# Antibody Fv mutants against a replication protein A domain

The target is the replication protein A 70 kDa DNA-binding subunit B/D first OB fold domain-containing protein from Panicoideae.

Target sequence: MGDILIPSLMVGDCSHSLCVRASRLWEFLDPQDDSRLLHTDLVLLDEEKNSIHAQIYPPLCQQFSALLDEGAVYNLKYFLVRKANRFYKPVENCNMISFTKWTTVEVVLQIPPAFPVCTYNLTPIE

Starting Fv, numbered sequentially along each chain: VH: QVQLQESGPGLVKPSQTLSLTCSFSGFSFSASRMVVGWIRQPSGKGLEWLAYIMYDDRKFYNPSLKSRLTISKDTSKNQVSLKITSVTAADTAVYFCARDKMGPPDYWGQGTLVTVSS VL: DIQMTQSTSSLSASVGDRVTITCRASQRIHDFLAWYQQKPGKAVKLLIYYASNLQSGVPSRFSGSGSGTDYTLTISSLQQEDFATYFCQQHLVAPETFGQGTKLEIK

Structure prediction before any mutation:
Amino acid sequence: MGDILIPSLMVGDCSHSLCVRASRLWEFLDPQDDSRLLHTDLVLLDEEKNSIHAQIYPPLCQQFSALLDEGAVYNLKYFLVRKANRFYKPVENCNMISFTKWTTVEVVLQIPPAFPVCTYNLTPIE
Amino acid sequence: QVQLQESGPGLVKPSQTLSLTCSFSGFSFSASRMVVGWIRQPSGKGLEWLAYIMYDDRKFYNPSLKSRLTISKDTSKNQVSLKITSVTAADTAVYFCARDKMGPPDYWGQGTLVTVSS
Amino acid sequence: DIQMTQSTSSLSASVGDRVTITCRASQRIHDFLAWYQQKPGKAVKLLIYYASNLQSGVPSRFSGSGSGTDYTLTISSLQQEDFATYFCQQHLVAPETFGQGTKLEIK
């Protein structure tokens, strides 16, 4: 399990471990050029149903996309906590996570039975 | 107080191996989730990242130099070492070690000059 | 690799001036930008990380701004000790490339 829950994250943190479900996973493409990926996005849920938005930026996207499946549970380490973008907030958390070149993703095979499976509806950004 | 100190040979002949040691205090790999790395600056030129090593022994090398570089650590001595094989005059530079807390390098040593000369 | 460009190689200014130094990345770096101060014979000093966060112990006259590909370091009132070379660095992905530097000279 991770060493922290989502509500305890603080902006600037990059040394914590989270145990989270990737409840949503999608790619955000350039509206003007649908061959251009701008970022990969996730909604992450911890064991107490807290949620946070996460983003992965090119050129990191390919390495992490190969490791992440929607619905799976991971131990996530060495991510950056930042303020959420007020114009693109898939969840209500004021913080978000950016993956960095240091970030590690390790699948959790023995998932606790109470671990939430709920997903949040996403609001399109116009 | 975080401090880093580079030590090196000063002068190295072409084709030999350059060995550098970074000794540090005020943090350690065993008690902290730290990264230590090497950056160099050739005379009159910009800074160039070389290699990093993490507390868990993960290593990152600059791809343009990867075949010539070896980084290692000695956690009990608070030391990180870099070897550069087959040196040429292009390897003449000031070599810095720096600490990283999973972000950009926040503490640097003062650097050590290495000259590659016949 | 992400290229970092500091278009100005040197600047002259007087004590008390407001100085800006610019840095451009060859692609978006999502605020993963650091600024450093280098003086001859001294350890390089981190000033700004994540584009706008002031490193502990750095005077508040230093500030960083920008987004996307374009970033700036500002010194609000130049002091004698600020004569140095300033580098930007992207710290999003390896290799973490640096700008070529901007030398700040006191008039």

All structures and changes in binding described here are computed predictions, not laboratory measurements.

## Light-chain Ala94Gln

Q: What does Ala94Gln do in light-chain CDR-L3?

A: Predicted affinity stays about the same, and the starting design remains the parent. Alanine only grazes target Lys101, and the longer, polar glutamine does no more.

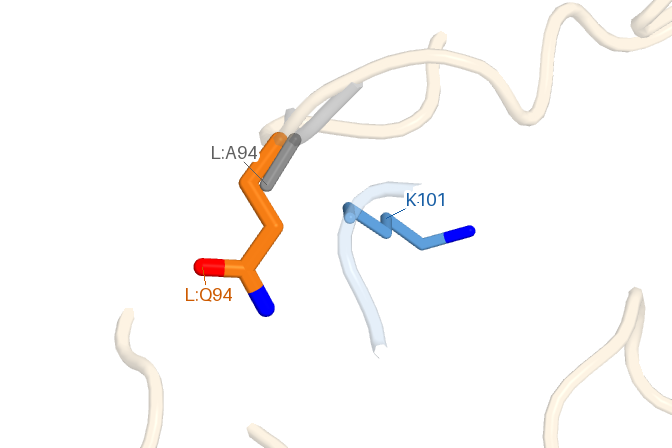
Light-chain Ala94Gln beside target Lys101, with the old side chain gray, the new one orange and target residues blue. Here and below, any dashes link polar atoms that lie close in one sampled model; only those that persist from model to model count as bonds in the text.

## Light-chain Leu92Phe and Ala94Glu

Q: How do light-chain Leu92Phe and Ala94Glu fare together in CDR-L3?

A: The mutant scores far below the parent. Light-chain Leu92 lightly brushes target Tyr57, Pro58, Pro59, Leu60 and Lys101, while light-chain Ala94 grazes that same lysine. With the larger ring and added negative charge, the Fv cannot be placed reliably, and neither edit can be singled out.

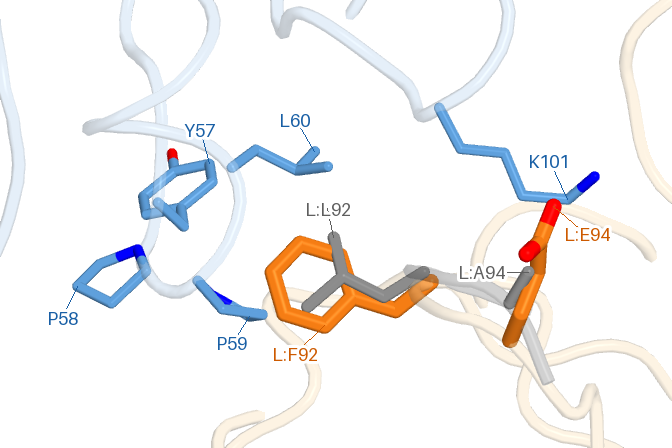
Light-chain Leu92Phe and Ala94Glu with target Tyr57, Pro58, Pro59, Leu60 and Lys101.

## Light-chain Phe32Arg

Q: What follows from Phe32Arg in light-chain CDR-L1?

A: Predicted affinity falls sharply. The phenylalanine rests against target Tyr57, Leu80, Ser98 and Thr100, whereas the mutant has no dependable binding position. A flexible, charged arginine probably makes a poor substitute for a flat ring on this uncharged patch.

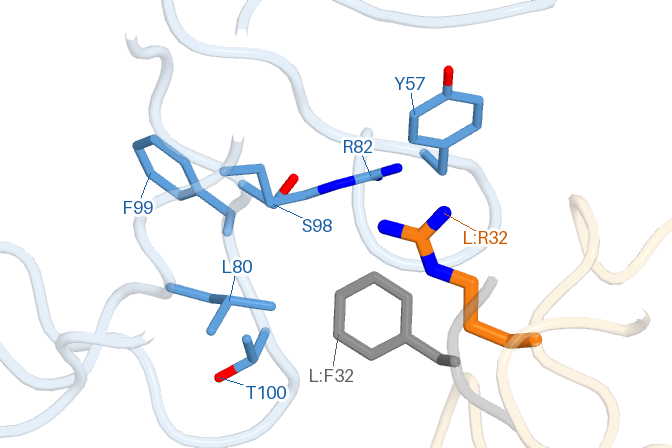
Light-chain Phe32Arg with target Tyr57, Leu80, Arg82, Ser98, Phe99 and Thr100.

## Heavy-chain Val35Ile and Asp100Asn

Q: What happens when heavy-chain Val35Ile in CDR-H1 accompanies Asp100Asn in CDR-H3?

A: Predicted affinity rises, and this mutant becomes the parent. Isoleucine lies against target Trp102 as valine does, and asparagine, like aspartate, only skims it. Elsewhere, light-chain Leu92 gains packing with target Leu60. A fuller hydrophobic side chain and the removal of a charge may both suit the tryptophan ring, but the credit belongs to the pair.

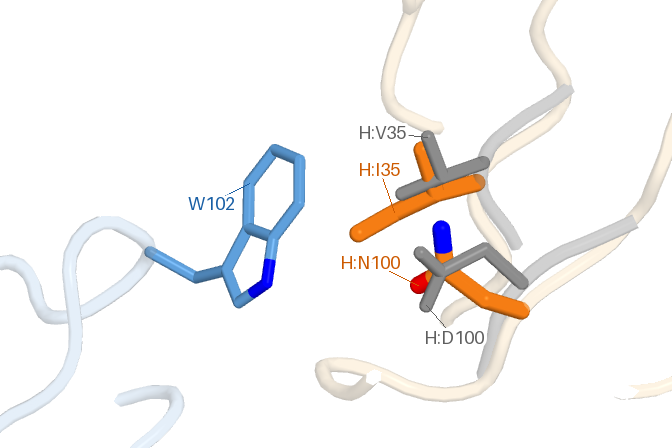
Heavy-chain Val35Ile and Asp100Asn around target Trp102.

## Light-chain Gln27Ile and Leu92Gln

Q: How does the Fv respond to light-chain Gln27Ile in CDR-L1 with Leu92Gln in CDR-L3?

A: It scores far below the parent. Before the edits, light-chain Gln27 hardly reaches target Pro59, while light-chain Leu92 sits against target Pro59 and Leu60. Afterward, the complex is too uncertain to read. Putting a polar amide on that nonpolar patch is a plausible cause, though the other edit may contribute.

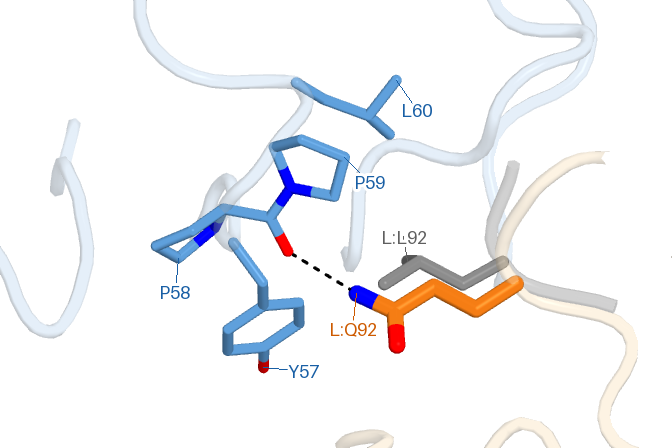
Light-chain Leu92Gln with target Tyr57, Pro58, Pro59 and Leu60.

## Heavy-chain Met102Leu

Q: What is the effect of Met102Leu in heavy-chain CDR-H3?

A: The mutant scores about level with the parent, which keeps its methionine. Both side chains pack against target Cys14, Tyr78 and Trp102, suggesting that this contact needs hydrophobic bulk more than it needs sulfur.

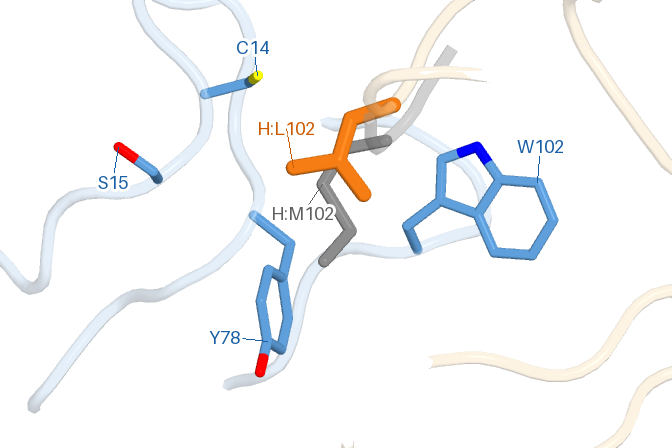
Heavy-chain Met102Leu with target Cys14, Ser15, Tyr78 and Trp102.

## Light-chain Leu92Val

Q: What does light-chain Leu92Val do in CDR-L3?

A: It brings a large fall in predicted affinity. Leucine meets target Pro59 and Leu60, but with valine no trustworthy arrangement emerges. Valine is also hydrophobic, so its shorter reach or its branching next to the backbone may be at fault. Together with the mutants carrying phenylalanine and glutamine here, this points to a preference for leucine's shape.

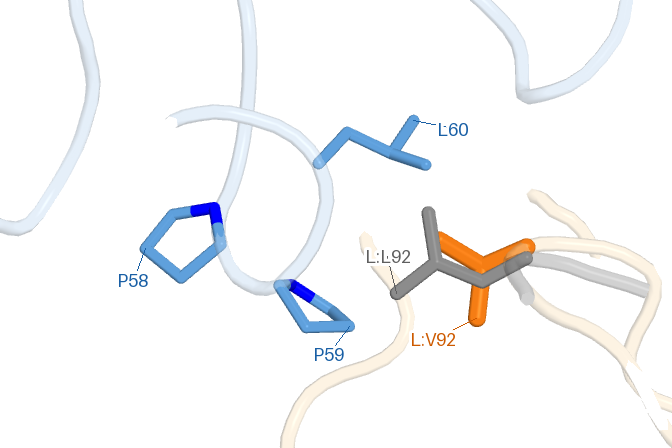
Light-chain Leu92Val beside target Pro58, Pro59 and Leu60.

## Light-chain Glu96Trp

Q: How does Glu96Trp in light-chain CDR-L3 compare with the parent?

A: It scores far below. Glutamate both packs against target Lys101 and forms a salt bridge with it. The mutant's placement is unreliable, but tryptophan cannot supply the negative charge, and its bulk may also crowd the site.

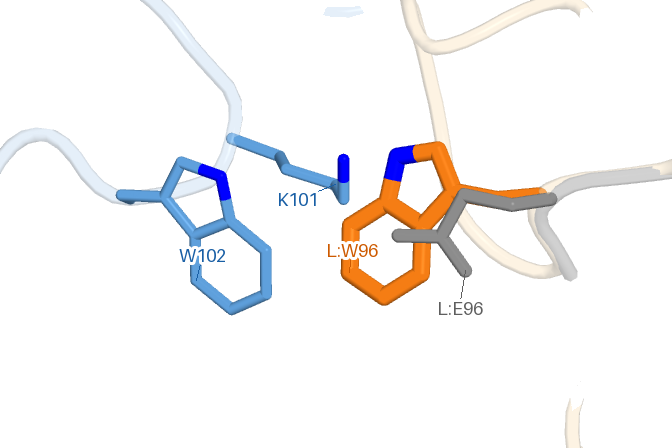
Light-chain Glu96Trp laid onto the parent's pose, with target Lys101 and Trp102.

## Heavy-chain Phe60Trp

Q: What comes of Phe60Trp in heavy-chain CDR-H2?

A: The mutant scores above the parent and replaces it. Either ring leans on target Trp102, and the larger one may cover it better. The surroundings shift too: heavy-chain Met102 gains a backbone hydrogen bond to target Trp102, and light-chain Phe32 picks up packing with target Leu80. In exchange, packing is lost between heavy-chain Met54 and target Trp102, and between light-chain Leu92 and target Leu60.

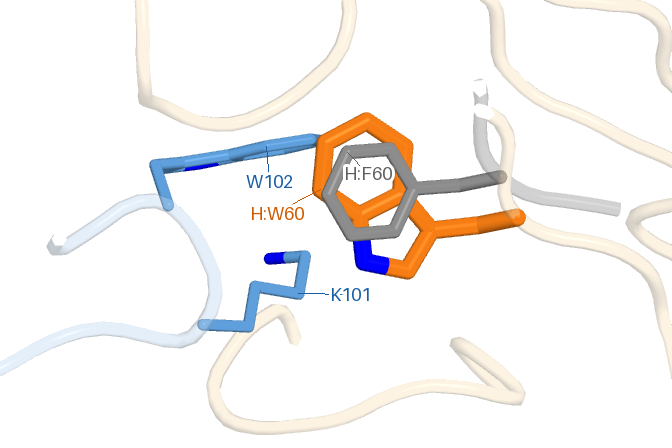
Heavy-chain Phe60Trp with target Lys101 and Trp102.

## Heavy-chain Tyr55Leu

Q: What happens with Tyr55Leu in heavy-chain CDR-H2?

A: Predicted affinity is essentially unchanged, and the parent keeps tyrosine. That residue packs against target Tyr78 and hydrogen-bonds to it, while leucine makes no lasting target contact. These interactions apparently contribute less than the structure would suggest.

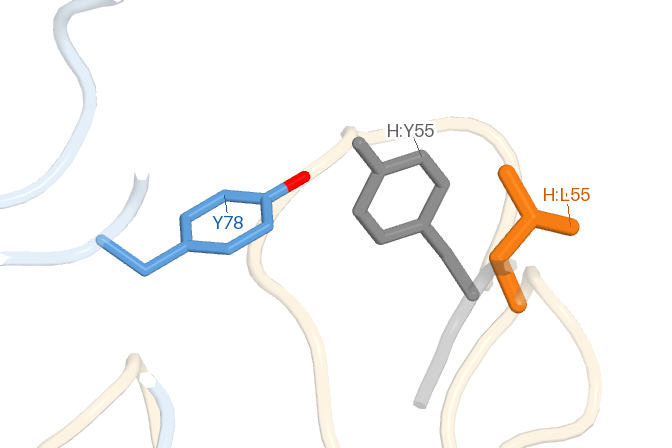
Heavy-chain Tyr55Leu with target Tyr78.

## Light-chain His30Ile and Val93Tyr

Q: What do light-chain His30Ile in CDR-L1 and Val93Tyr in CDR-L3 do together?

A: Predicted affinity falls steeply. Isoleucine preserves histidine's packing with target Tyr57, but the backbone hydrogen bond to target Arg82 disappears. Valine lies against target Pro59 and Leu60, whereas tyrosine keeps only the proline, perhaps because its ring is too large to settle there. Either loss, or both, could explain the result.

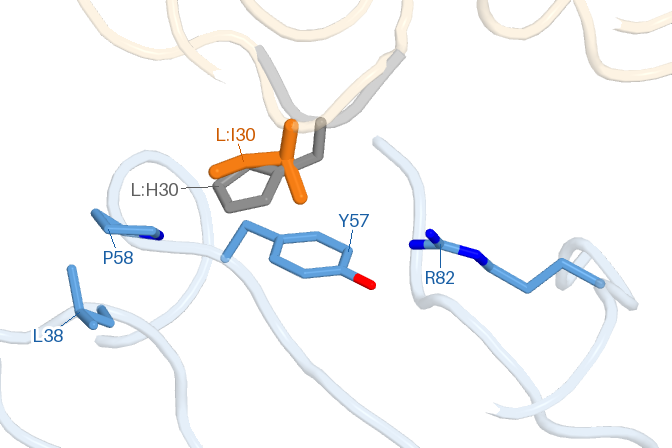
Light-chain His30Ile with target Leu38, Tyr57, Pro58 and Arg82.

## Heavy-chain Ile35Asp

Q: How does Ile35Asp fare in heavy-chain CDR-H1?

A: This mutant scores far below the parent. It trades isoleucine's packing against target Trp102 for a salt bridge with target Lys101. The same tryptophan also loses its packing with heavy-chain Trp60 and its backbone hydrogen bond with heavy-chain Met102, and light-chain Phe32 comes away from target Leu80. The new charge pair seemingly cannot repay the disruption of a hydrophobic cluster.

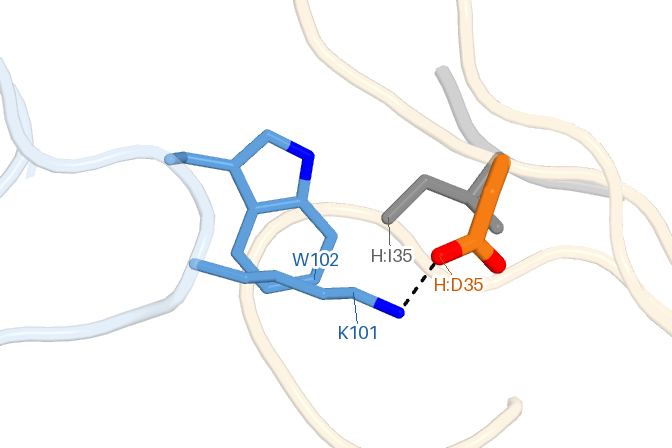
Heavy-chain Ile35Asp with target Lys101 and Trp102, the parent laid onto the mutant's pose.

## Heavy-chain Asn100Leu

Q: What is the result of Asn100Leu in heavy-chain CDR-H3?

A: Predicted affinity falls, so asparagine stays. Leucine packs against target Trp102, which asparagine only skims. However, heavy-chain Arg58 loses its hydrogen bond to that tryptophan's backbone, and heavy-chain Met102 loses its backbone hydrogen bond to the same residue. The added packing may nudge the tryptophan away from these partners.

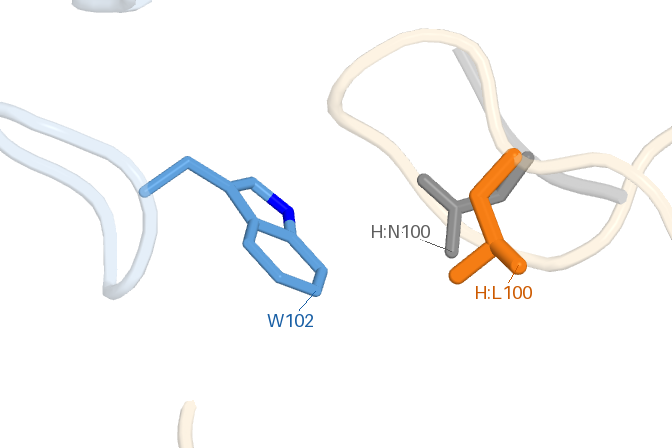
Heavy-chain Asn100Leu beside target Trp102.

## Light-chain Ala94Phe

Q: What does Ala94Phe do in light-chain CDR-L3?

A: Predicted affinity rises, making this mutant the parent. Where alanine only grazes target Lys101, phenylalanine packs against both target Lys101 and Trp102. This appears to outweigh the loss of heavy-chain Tyr55's packing with target Tyr78 and of heavy-chain Arg58's hydrogen bond to the target Trp102 backbone. Since glutamine makes little difference in the starting design, the ring's broad nonpolar face probably matters more than length alone.

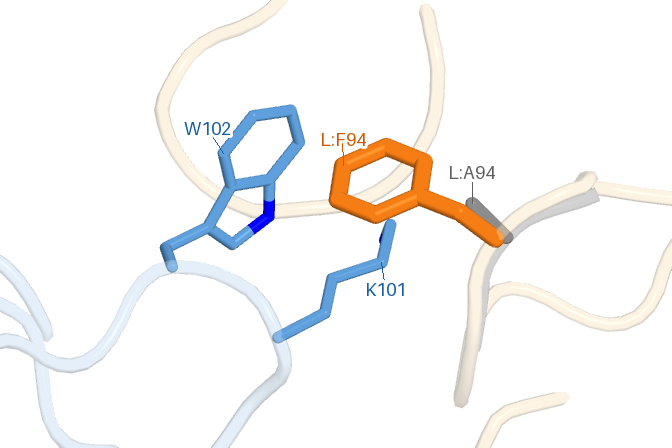
Light-chain Ala94Phe with target Lys101 and Trp102.

## Heavy-chain Met102Trp and light-chain Val93Ile

Q: How do heavy-chain Met102Trp in CDR-H3 and light-chain Val93Ile in CDR-L3 fare together?

A: The mutant scores about even with the parent, and neither edit is kept. The new tryptophan retains methionine's packing with target Cys14, Tyr78 and Trp102 and adds target Ser15, while the backbone hydrogen bond to target Trp102 passes to heavy-chain Gly103. Isoleucine, like valine, meets target Pro59 and Leu60.

Possible costs lie elsewhere. Heavy-chain Arg33 approaches the similarly charged target Lys77, and packing is lost between heavy-chain Met54 and target Tyr78, and between light-chain Phe32 and target Leu80. The gains and losses may cancel.

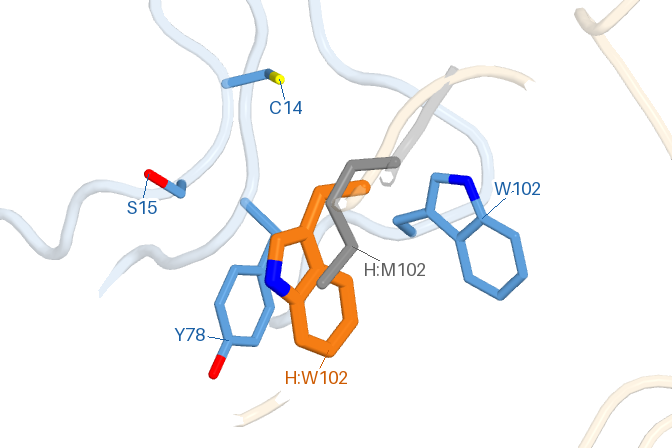
Heavy-chain Met102Trp with target Cys14, Ser15, Tyr78 and Trp102.

## Heavy-chain Val35Ile, Phe60Trp and Asp100Asn with light-chain Ala94Phe

The best design in the series carries these four edits. Its predicted affinity is far above that of the starting Fv, and its interface is modelled with confidence.

Final Fv: VH: QVQLQESGPGLVKPSQTLSLTCSFSGFSFSASRMIVGWIRQPSGKGLEWLAYIMYDDRKWYNPSLKSRLTISKDTSKNQVSLKITSVTAADTAVYFCARNKMGPPDYWGQGTLVTVSS VL: DIQMTQSTSSLSASVGDRVTITCRASQRIHDFLAWYQQKPGKAVKLLIYYASNLQSGVPSRFSGSGSGTDYTLTISSLQQEDFATYFCQQHLVFPETFGQGTKLEIK

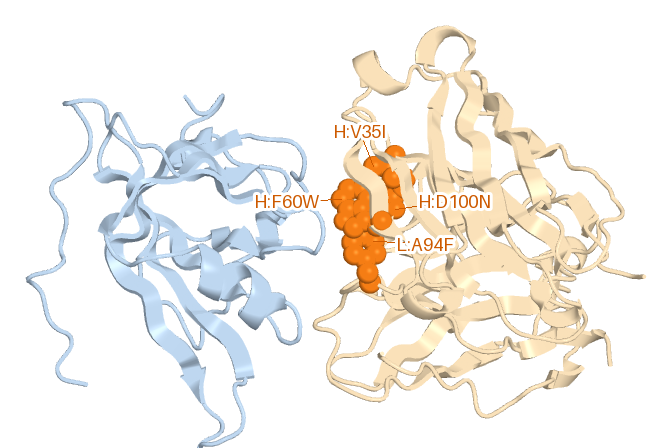
The whole final complex, with the target pale blue, the Fv pale orange and the side chains that differ from the start as orange spheres.

Q: What does this target want from a binder?

A: The predictions favor a largely hydrophobic, aromatic enclosure for target Trp102, formed by heavy-chain Ile35, Tyr52, Trp60 and Met102 with light-chain Phe94. Heavy-chain Asn100 also packs there in the final design and is preferred to leucine. Heavy-chain position 102, which reaches target Cys14 and Tyr78 as well, accepts leucine in place of methionine, and the hydrogen bond from heavy-chain Tyr55 appears dispensable.

On the light chain, the predictions favor an acidic Glu96 for target Lys101 and an aromatic Phe32 for target Tyr57, Leu80 and Thr100. They also favor keeping light-chain Leu92, modest as its contacts look, and the light-chain pair of His30, against target Tyr57, and Val93, against target Pro59 and Leu60.

The edits to avoid are those that put a charge at heavy-chain position 35 or light-chain position 32, shorten light-chain Leu92, or swap the light-chain Glu96 salt bridge for bulk. An added contact does not by itself raise predicted affinity, and has to be weighed against what it displaces.